The target is RsmD, the 16S rRNA (guanine(966)-N(2))-methyltransferase of a Clostridiales bacterium. The site lies mostly along a helix, where lysines and glutamates surround some nonpolar surface, and extends onto a nearby strand and loops.

Target sequence: MRVVSGSARGTKLSSIDSLSTRPTQDRVKESLFNIIFDKIYECSFLDLFAGSGAIGIEALSRGANFATFCDINKESLEFVKSNLIKTKLIDKARVYNLDYKKYLKETKEKFDIIFIDPPYKADISVDALRMIKENELLKRDGFVVIETDEYLRDKSELEKITDIEVFDHRKYGRANLIFIK

Starting 72-residue minibinder: SIEDEIAFLIVMLLKEGEEKYADRIIELLKEANDPEIYETFLEIAEYFYKEYKNNPRVQELLQEIMDWLRSQ

A model of the two together, with the target as the first chain:
């Protein structure tokens, strides 16, 4: 996968999945950042299930002020750190090897944009969203983006939460982006 | 790609602390023969060397890689 735009455009990122035959969805990432284009510059960004860090690194490359990367998998985060060094963005990053529940409960950081793409289960994404709202982790006018390939399931779970608003939804084949404030 | 293999082997070195990973990394760096790759992986090795200050074995292996890179 490559950084699509910004200061690190064209830089190839490495991941545990680098040896996979499954193509990465650069199109979904490009579309996400086109949708949120006017919100990225100088924002604080959370990549809550970082993986290789592709989303958080793209945000930094496009001018985000700061990005936080969380993942329970230490090896994934070592790829995140390698990629941050390769892209010259390490100084704008915080990296936490923590379960999402522990991170969300303990953090004092607040964010303009929080990205949620767990190793997929609907209850994880919705649980994370509940915790973000309960702990008031969004800055004024901040929002959450959930990536899912199980939209109807996630929609059903989201409708059980009373203090949120889904304000946009985009579909790209199996991939869905849900925008929540 | 050869950069992807080196990155993967660095992660394995950090996890397992075995000399075979350092040896293979140096072989791949020699095969790449690319100053930009050398600069990138020197910076990566230096970063992890500082981070792994409580793991002398990993630090020793990272030092071997850095010494080789610095000699290029």
């Amino acid at each position: 996968m490559r950084v699509v735009s910004g200061s690190a455009r064209g830089t190839k990122l490495s991941s545990i999945d680098s040896l996979s035959t499954r193509p990465t969805q650069d199109r979904v990432k490009e579309s996400l950042f086109n949708i949120i284009f006017d919100k990225i510059y100088e924002c604080s960004f959370l990549d809550l299930f970082a993986g290789s860090g592709a989303i958080g690194i793209e945000a930094l490359s496009r001018g985000a002020n700061f990005a936080t990367f969380c993942d329970i998998n230490k090896e994934s985060l070592e790829f995140v750190k390698s990629n941050l060094i390769k892209t010259k963005l390490i100084d704008k990053a915080r990296v936490y090897n923590l379960d999402y529940k522990k991170y969300l409960k303990e953090t004092k950081e607040k964010f303009d944009i929080i990205f949620i793409d767990p190793p997929y289960k609907a209850d994880i994404s919705v649980d994370a969203l509940r915790m973000i709202k309960e702990n008031e982790l969004l800055k004024r006018d901040g929002f959450v983006v959930i990536e899912t390939d199980e939209y109807l399931r996630d929609k059903s779970e989201l409708e059980k939460i009373t203090d949120i608003e889904v304000f946009d939804h985009r579909k790209y084949g199996r991939a869905n982006l849900i925008f929540i404030k | 790609s050869i950069e992807d293999e080196i990155a993967f082997l660095i992660v394995m070195l950090l996890k397992e602390g075995e000399e075979k990973y350092a040896d293979r990394i140096i072989e791949l760096l020699k095969e790449a023969n690319d100053p930009e790759i050398y600069e990138t992986f020197l910076e990566i090795a230096e970063y992890f060397y500082k981070e792994y200050k409580n793991n002398p074995r990993v630090q020793e292996l990272l030092q071997e890689i850095m010494d080789w890179l610095r000699s290029q």

All structures and binding effects were computed rather than measured. The binder met the site with helices 1 and 3. Each step made substitutions in the best binder so far, called the parent, and was judged against it. Residues belong to the binder unless marked as the target's.

## Step 1: Position 8

Phe8 to Val shortened a helix 1 side chain that rested on target Phe79. In silico, this lowered affinity sharply. Val8 found no lasting contact and the binder shifted, suggesting that this parent relied on the ring to hold its position.

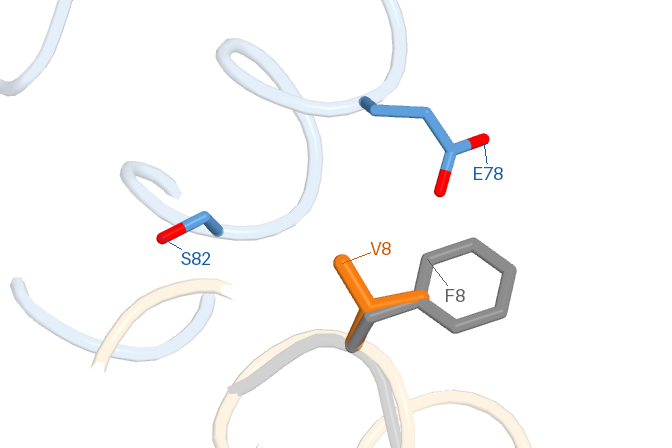
Phe8 to Val near target Glu78 and Ser82, with the old binder overlaid on the new pose (old side chain gray, new orange, target blue). Only one of the repeated predictions is pictured each time, with dashes for its possible hydrogen bonds; some don't hold up in repeat predictions, and the text doesn't count them.

## Step 2: Positions 3, 7, 44 and 48

Glu3 to Leu, Ala7 to Trp, Ile44 to Met and Phe48 to Ile came together. On the target, Glu3 had formed a salt bridge with Lys86, Ala7 had grazed Ser14 and Phe79, Ile44 had met Ser82 and Ile85, and Phe48 had lain against Glu78 and Lys81.

The set was expected to weaken binding greatly. No reliable pose emerged; the lost charge pair or tryptophan's bulk may have contributed.

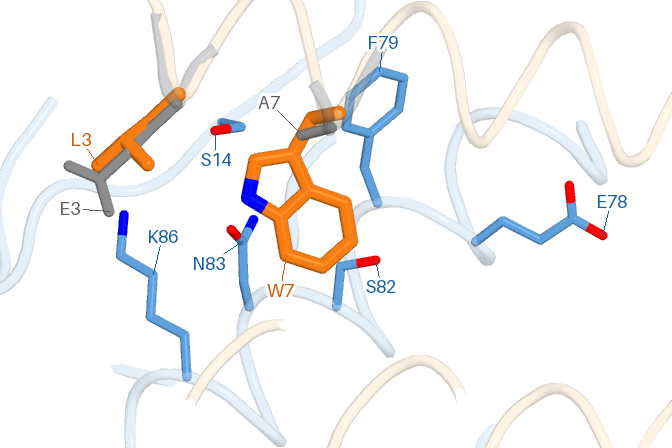
Ala7 to Trp and Glu3 to Leu, overlaid on the parent's pose near target Ser14, Phe79 and Lys86.

## Step 3: Positions 18, 35, 64 and 71

Glu18 to Lys, Pro35 to Lys, Glu64 to Lys and Ser71 to Ala changed residues in a loop and helices 3 and 4, none in steady contact with the target. As modelled, they rendered the binder less sticky. The replacements made no steady contacts either, though added positive charge might suit this lysine-rich site poorly.

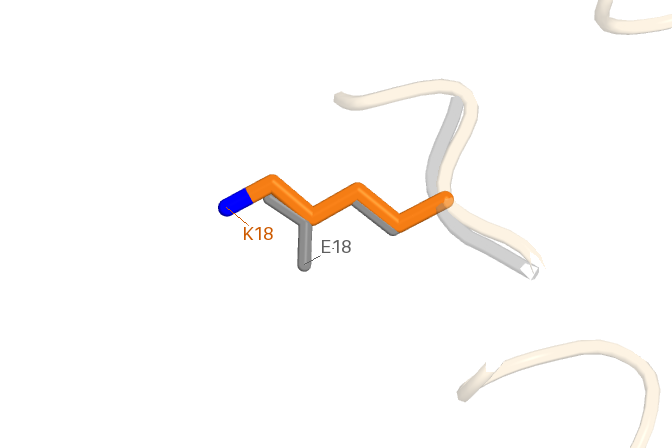
Glu18 to Lys, with no target residue close enough to draw.

## Step 4: Position 15

Lys15 to Met removed a helix 1 charge that lay against target Glu75. Computed affinity fell steeply, and the binder could not be placed with confidence. This parent may have depended on lysine's attraction to the acidic patch.

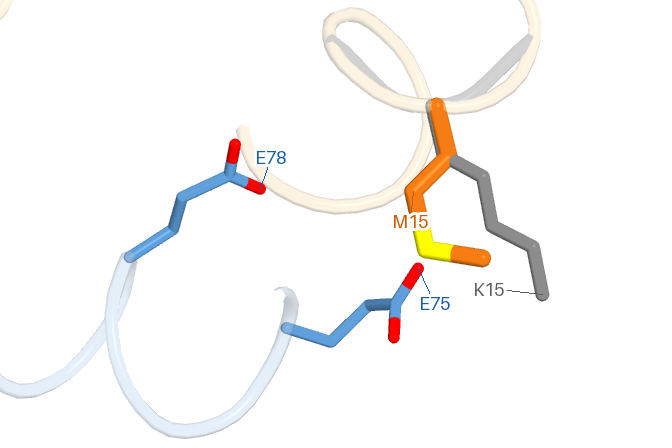
Lys15 to Met, overlaid on the parent's pose beside target Glu75 and Glu78.

## Step 5: Position 32

Ala32 to Lys altered a helix 2 position with no lasting target contact. It was expected to improve binding and was carried forward. Lys32 also stayed out of the interface, so contacts did not explain the gain.

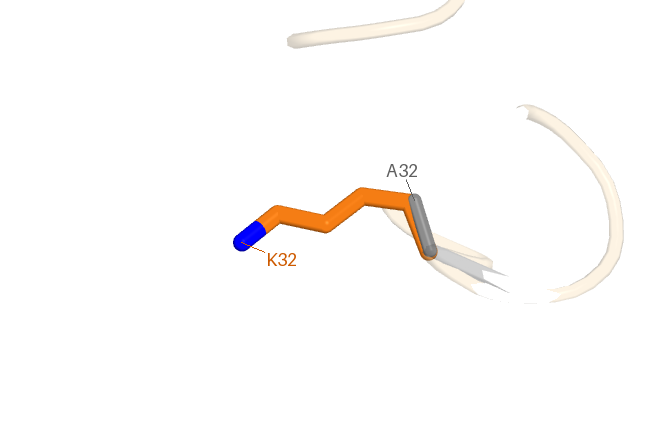
Ala32 to Lys, with no target residue within drawing range.

## Step 6: Positions 3, 8, 14 and 51

This step combined Glu3 to Asp, Phe8 to Gly, Leu14 to Phe and Glu51 to Tyr. Glu3 and Glu51 had paired with target Lys86 and Lys81, while Phe8 and Leu14 had touched target Phe79 and Glu78, respectively.

The binder was predicted to be far less sticky, and its pose was uncertain. Tyrosine cannot form a salt bridge and glycine tends to loosen helices; either could have mattered.

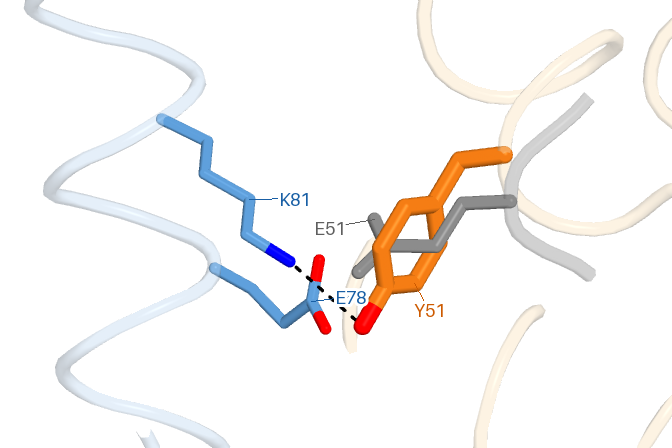
Glu51 to Tyr beside target Glu78 and Lys81.

## Step 7: Position 8

Phe8 to Val again removed the ring from target Phe79, now in the parent carrying Lys32. In silico, affinity dropped sharply. No dependable pose remained, suggesting that the ring was still needed.

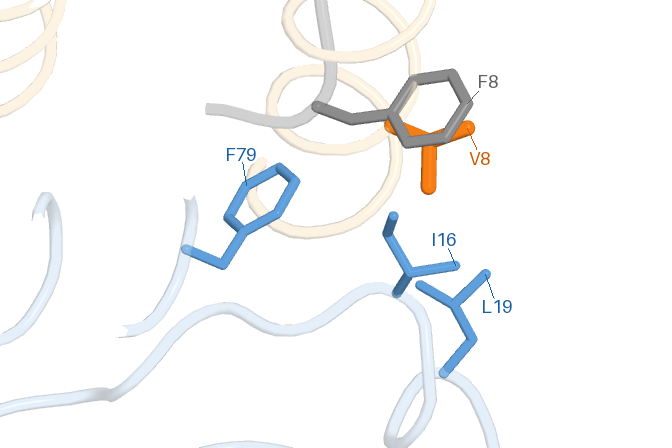
Phe8 to Val with target Ile16, Leu19 and Phe79.

## Step 8: Position 52

Tyr52 to Phe changed a helix 3 residue that hydrogen-bonded to target Glu78. The substitution was expected to weaken binding. Phe52 only brushed target Lys74 and Glu78, and since the side chains differ by just a hydroxyl, the missing hydrogen bond was the likely cause.

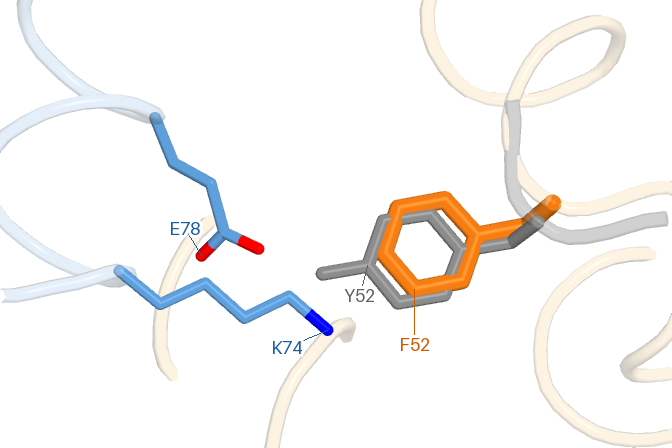
Tyr52 to Phe beside target Lys74 and Glu78.

## Step 9: Position 1

Ser1 to Asp placed an acid at the amino terminus, where serine had no steady target contact. As modelled, it rendered the binder stickier, and this design became the parent. Asp1 formed a salt bridge with target Lys12, already a partner of Asp4, probably securing this end of helix 1.

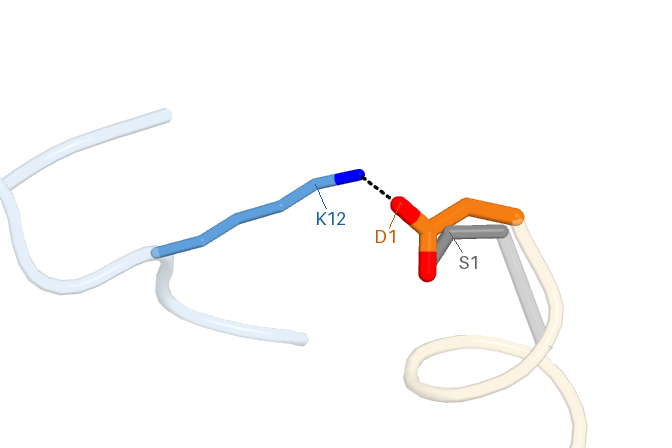
Ser1 to Asp beside target Lys12.

## Step 10: Position 8

Phe8 to Val replaced the ring against target Phe79, this time with Asp1 present. Computed affinity was about unchanged, and the parent kept Phe8. Val8 now sat against target Phe79, perhaps because the added salt bridge steadied the helix enough for a smaller side chain to serve.

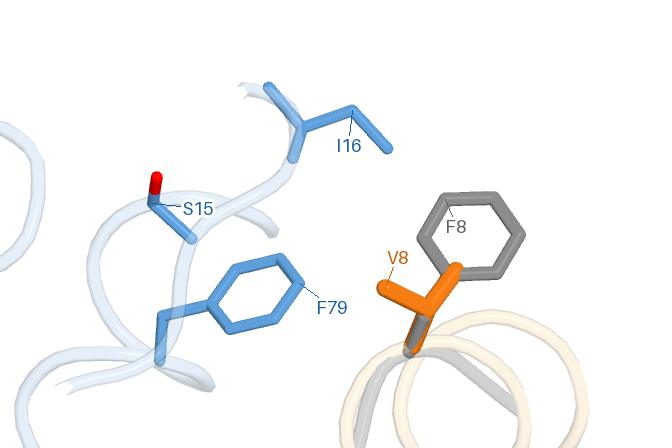
Phe8 to Val with target Ser15, Ile16 and Phe79.

## Step 11: Positions 3, 4, 11 and 47

The substitutions were Glu3 to Gln, Asp4 to His, Val11 to Asn and Tyr47 to Met. On the target, Glu3 had engaged Lys86; Asp4, Lys12 and Ser14; Val11, Glu75, Glu78 and Phe79; and Tyr47, Lys81, Ile85 and Ile90.

Together they were expected to weaken binding severely. No convincing pose was found, plausibly because charge pairing and nonpolar packing were disturbed at once.

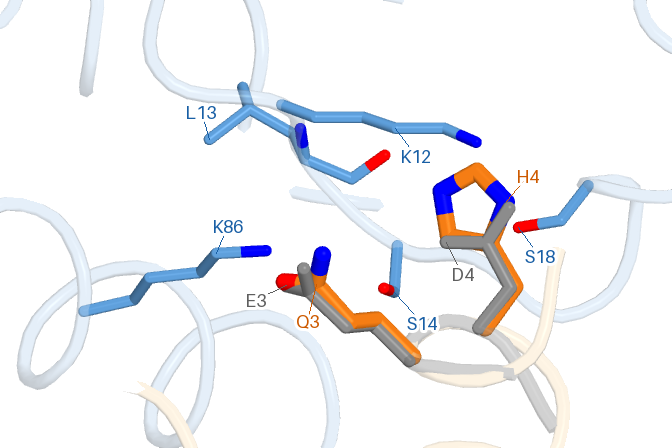
Asp4 to His and Glu3 to Gln, overlaid on the parent's pose near target Lys12, Ser14 and Lys86.

## Step 12: Positions 1, 3, 7 and 44

Asp1 to His and Glu3 to Ser removed partners of target Lys12 and Lys86. Alongside them, Ala7 to His enlarged a residue skimming target Ser14 and Phe79, and Ile44 to Tyr one resting on target Ser82 and Ile85.

The modelled binder became far less sticky and could not be placed reliably. Lost salt bridges and crowding by the rings were both possible causes.

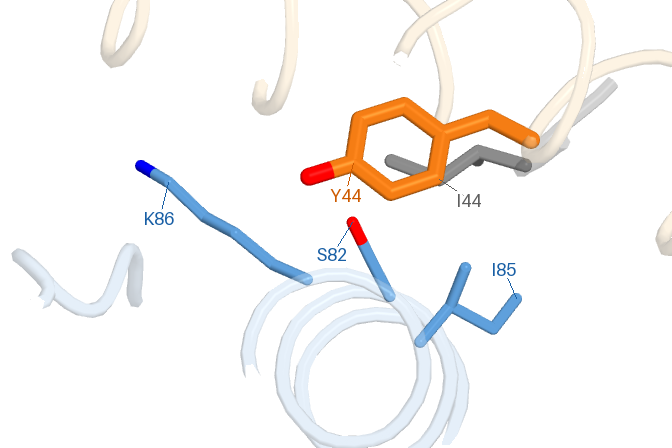
Ile44 to Tyr with target Ser82, Ile85 and Lys86.

## Step 13: Positions 7, 8, 15 and 68

Ala7 to Met, Phe8 to Val, Lys15 to Met and Trp68 to Phe came together. On the target, Ala7 had grazed Ser14 and Phe79, Phe8 had met Phe79, and Lys15 had met Glu75. Trp68, in helix 4, had no steady contact there.

In silico, the combination raised affinity, and all four substitutions were carried forward. Met7 reached target Ser14 and Ser82, Val8 held target Phe79, and Met15 lay along target Lys74 and Glu75, while Ile44 left target Ser82. The flexible methionines may have made up for the smaller Val8, but no substitution could be credited alone. Set beside step 4, the result suggested that Met15's effect depended on its surroundings.

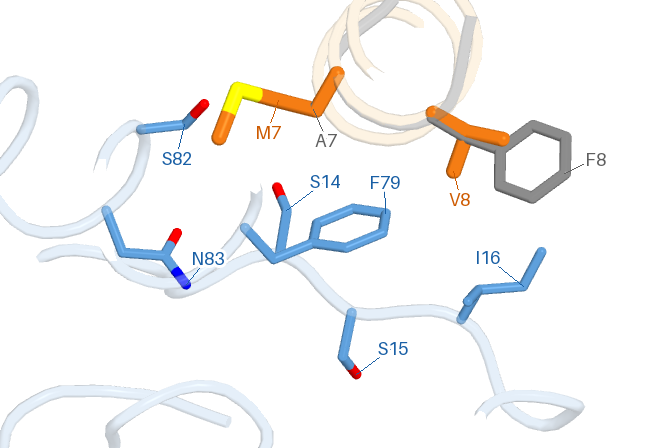
Ala7 to Met and Phe8 to Val near target Ser14, Phe79 and Ser82.

## Step 14: Positions 1, 4, 14 and 48

Asp1 to Ser and Asp4 to Asn neutralized the partners of target Lys12. Leu14 to Val and Phe48 to Tyr changed residues against target Glu78, the latter also touching target Lys81.

The set was expected to weaken binding greatly. The pose became uncertain, possibly because the start of helix 1 lost its charged anchor.

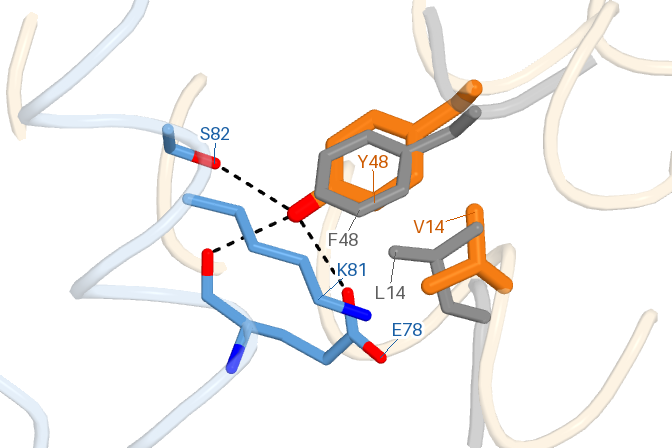
Phe48 to Tyr and Leu14 to Val with target Glu78, Lys81 and Ser82.

## Step 15: Positions 1, 14, 44 and 47

This step joined Asp1 to Tyr, Leu14 to Met, Ile44 to Leu and Tyr47 to His. The first three positions had contacted target Lys12, Glu78 and Ile85, respectively, and Tyr47 had spanned target Lys81, Ile85 and Ile90.

The binder was predicted to be much less sticky. Tyr1 touched target Lys12 without a salt bridge, and His47 kept only target Ile85. Glu3 and Thr40 lost target Lys86, and Phe48 lost target Glu78. These losses apparently outweighed new packing by Leu44 on target Ser82 and Glu43 on target Ile85.

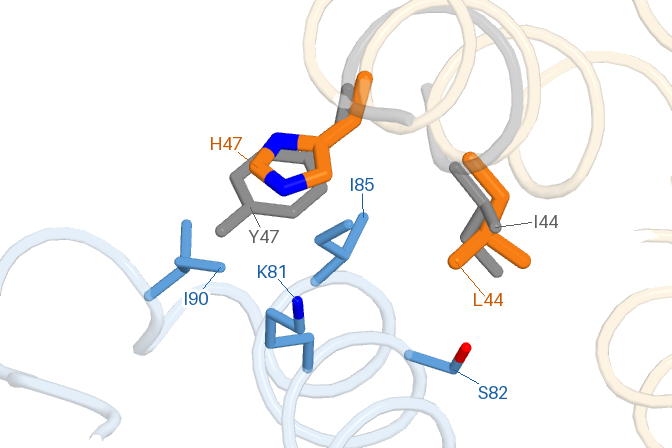
Tyr47 to His and Ile44 to Leu with target Lys81, Ser82, Ile85 and Ile90.

## Step 16: Positions 3, 14, 43 and 48

Glu3 to Asp and Glu43 to Arg altered the salt-bridge partners of target Lys86 and Lys88. Leu14 to Gln and Phe48 to Leu changed the packing around target Glu78 and Lys81.

Computed affinity fell steeply, with no trustworthy pose. Putting arginine opposite a lysine was one plausible cause, though it was not tested alone.

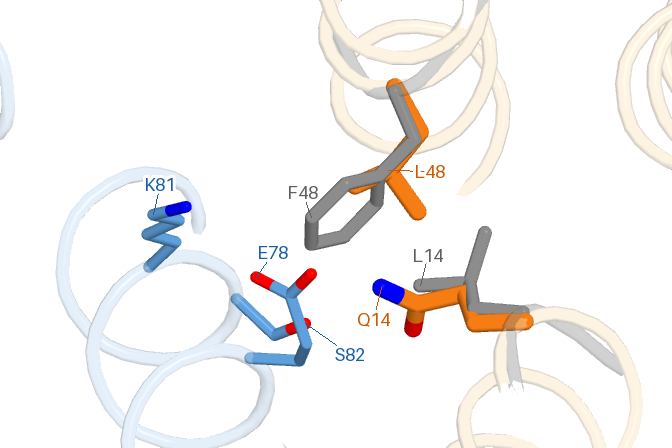
Leu14 to Gln and Phe48 to Leu, overlaid on the parent's pose near target Glu78, Lys81 and Ser82.

## Step 17: Position 15

Met15 to Glu put an acid where methionine had lain along target Lys74 and Glu75. It was expected to weaken binding greatly. Glu15 sat against target Glu75 and Glu78, making repulsion between like charges the likely reason, and Tyr52 lost its packing on target Glu78.

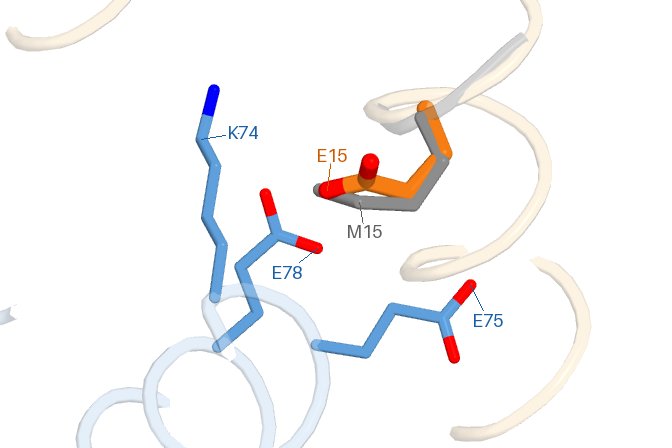
Met15 to Glu with target Lys74, Glu75 and Glu78.

## What this target wants

The best design came from step 13 and was predicted to bind far better than the start. It carried Ser1 to Asp, Ala7 to Met, Phe8 to Val, Lys15 to Met, Ala32 to Lys and Trp68 to Phe.

Final sequence: DIEDEIMVLIVMLLMEGEEKYADRIIELLKEKNDPEIYETFLEIAEYFYKEYKNNPRVQELLQEIMDFLRSQ

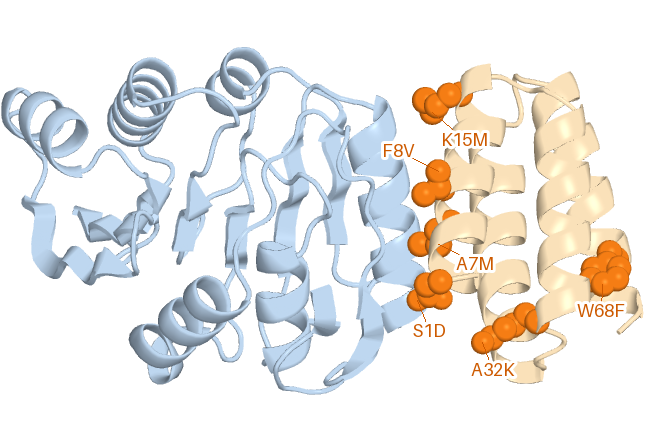
The final complex, with the target pale blue, the binder pale orange and side chains changed from the start as orange spheres.

The predictions favored acids facing the target's lysines: Asp1 and Asp4 for target Lys12, and Glu3, Glu43 and Glu51 for target Lys86, Lys88 and Lys81, respectively. Between them lay nonpolar and aromatic side chains, with Met7, Val8, Val11, Leu14 and Met15 on helix 1 and Ile44, Tyr47 and Phe48 on helix 3. Position 52 favored a hydrogen-bond donor for target Glu78. Of these positions, only 1, 8, 15 and 52 were varied alone, so the other preferences were less certain.

The predictions argued against an acid at position 15, and against combinations that stripped salt bridges while reshaping the packing. They accepted Val8 only once Asp1 was present, and Met15 only in a design that also carried Asp1 and the accompanying substitutions.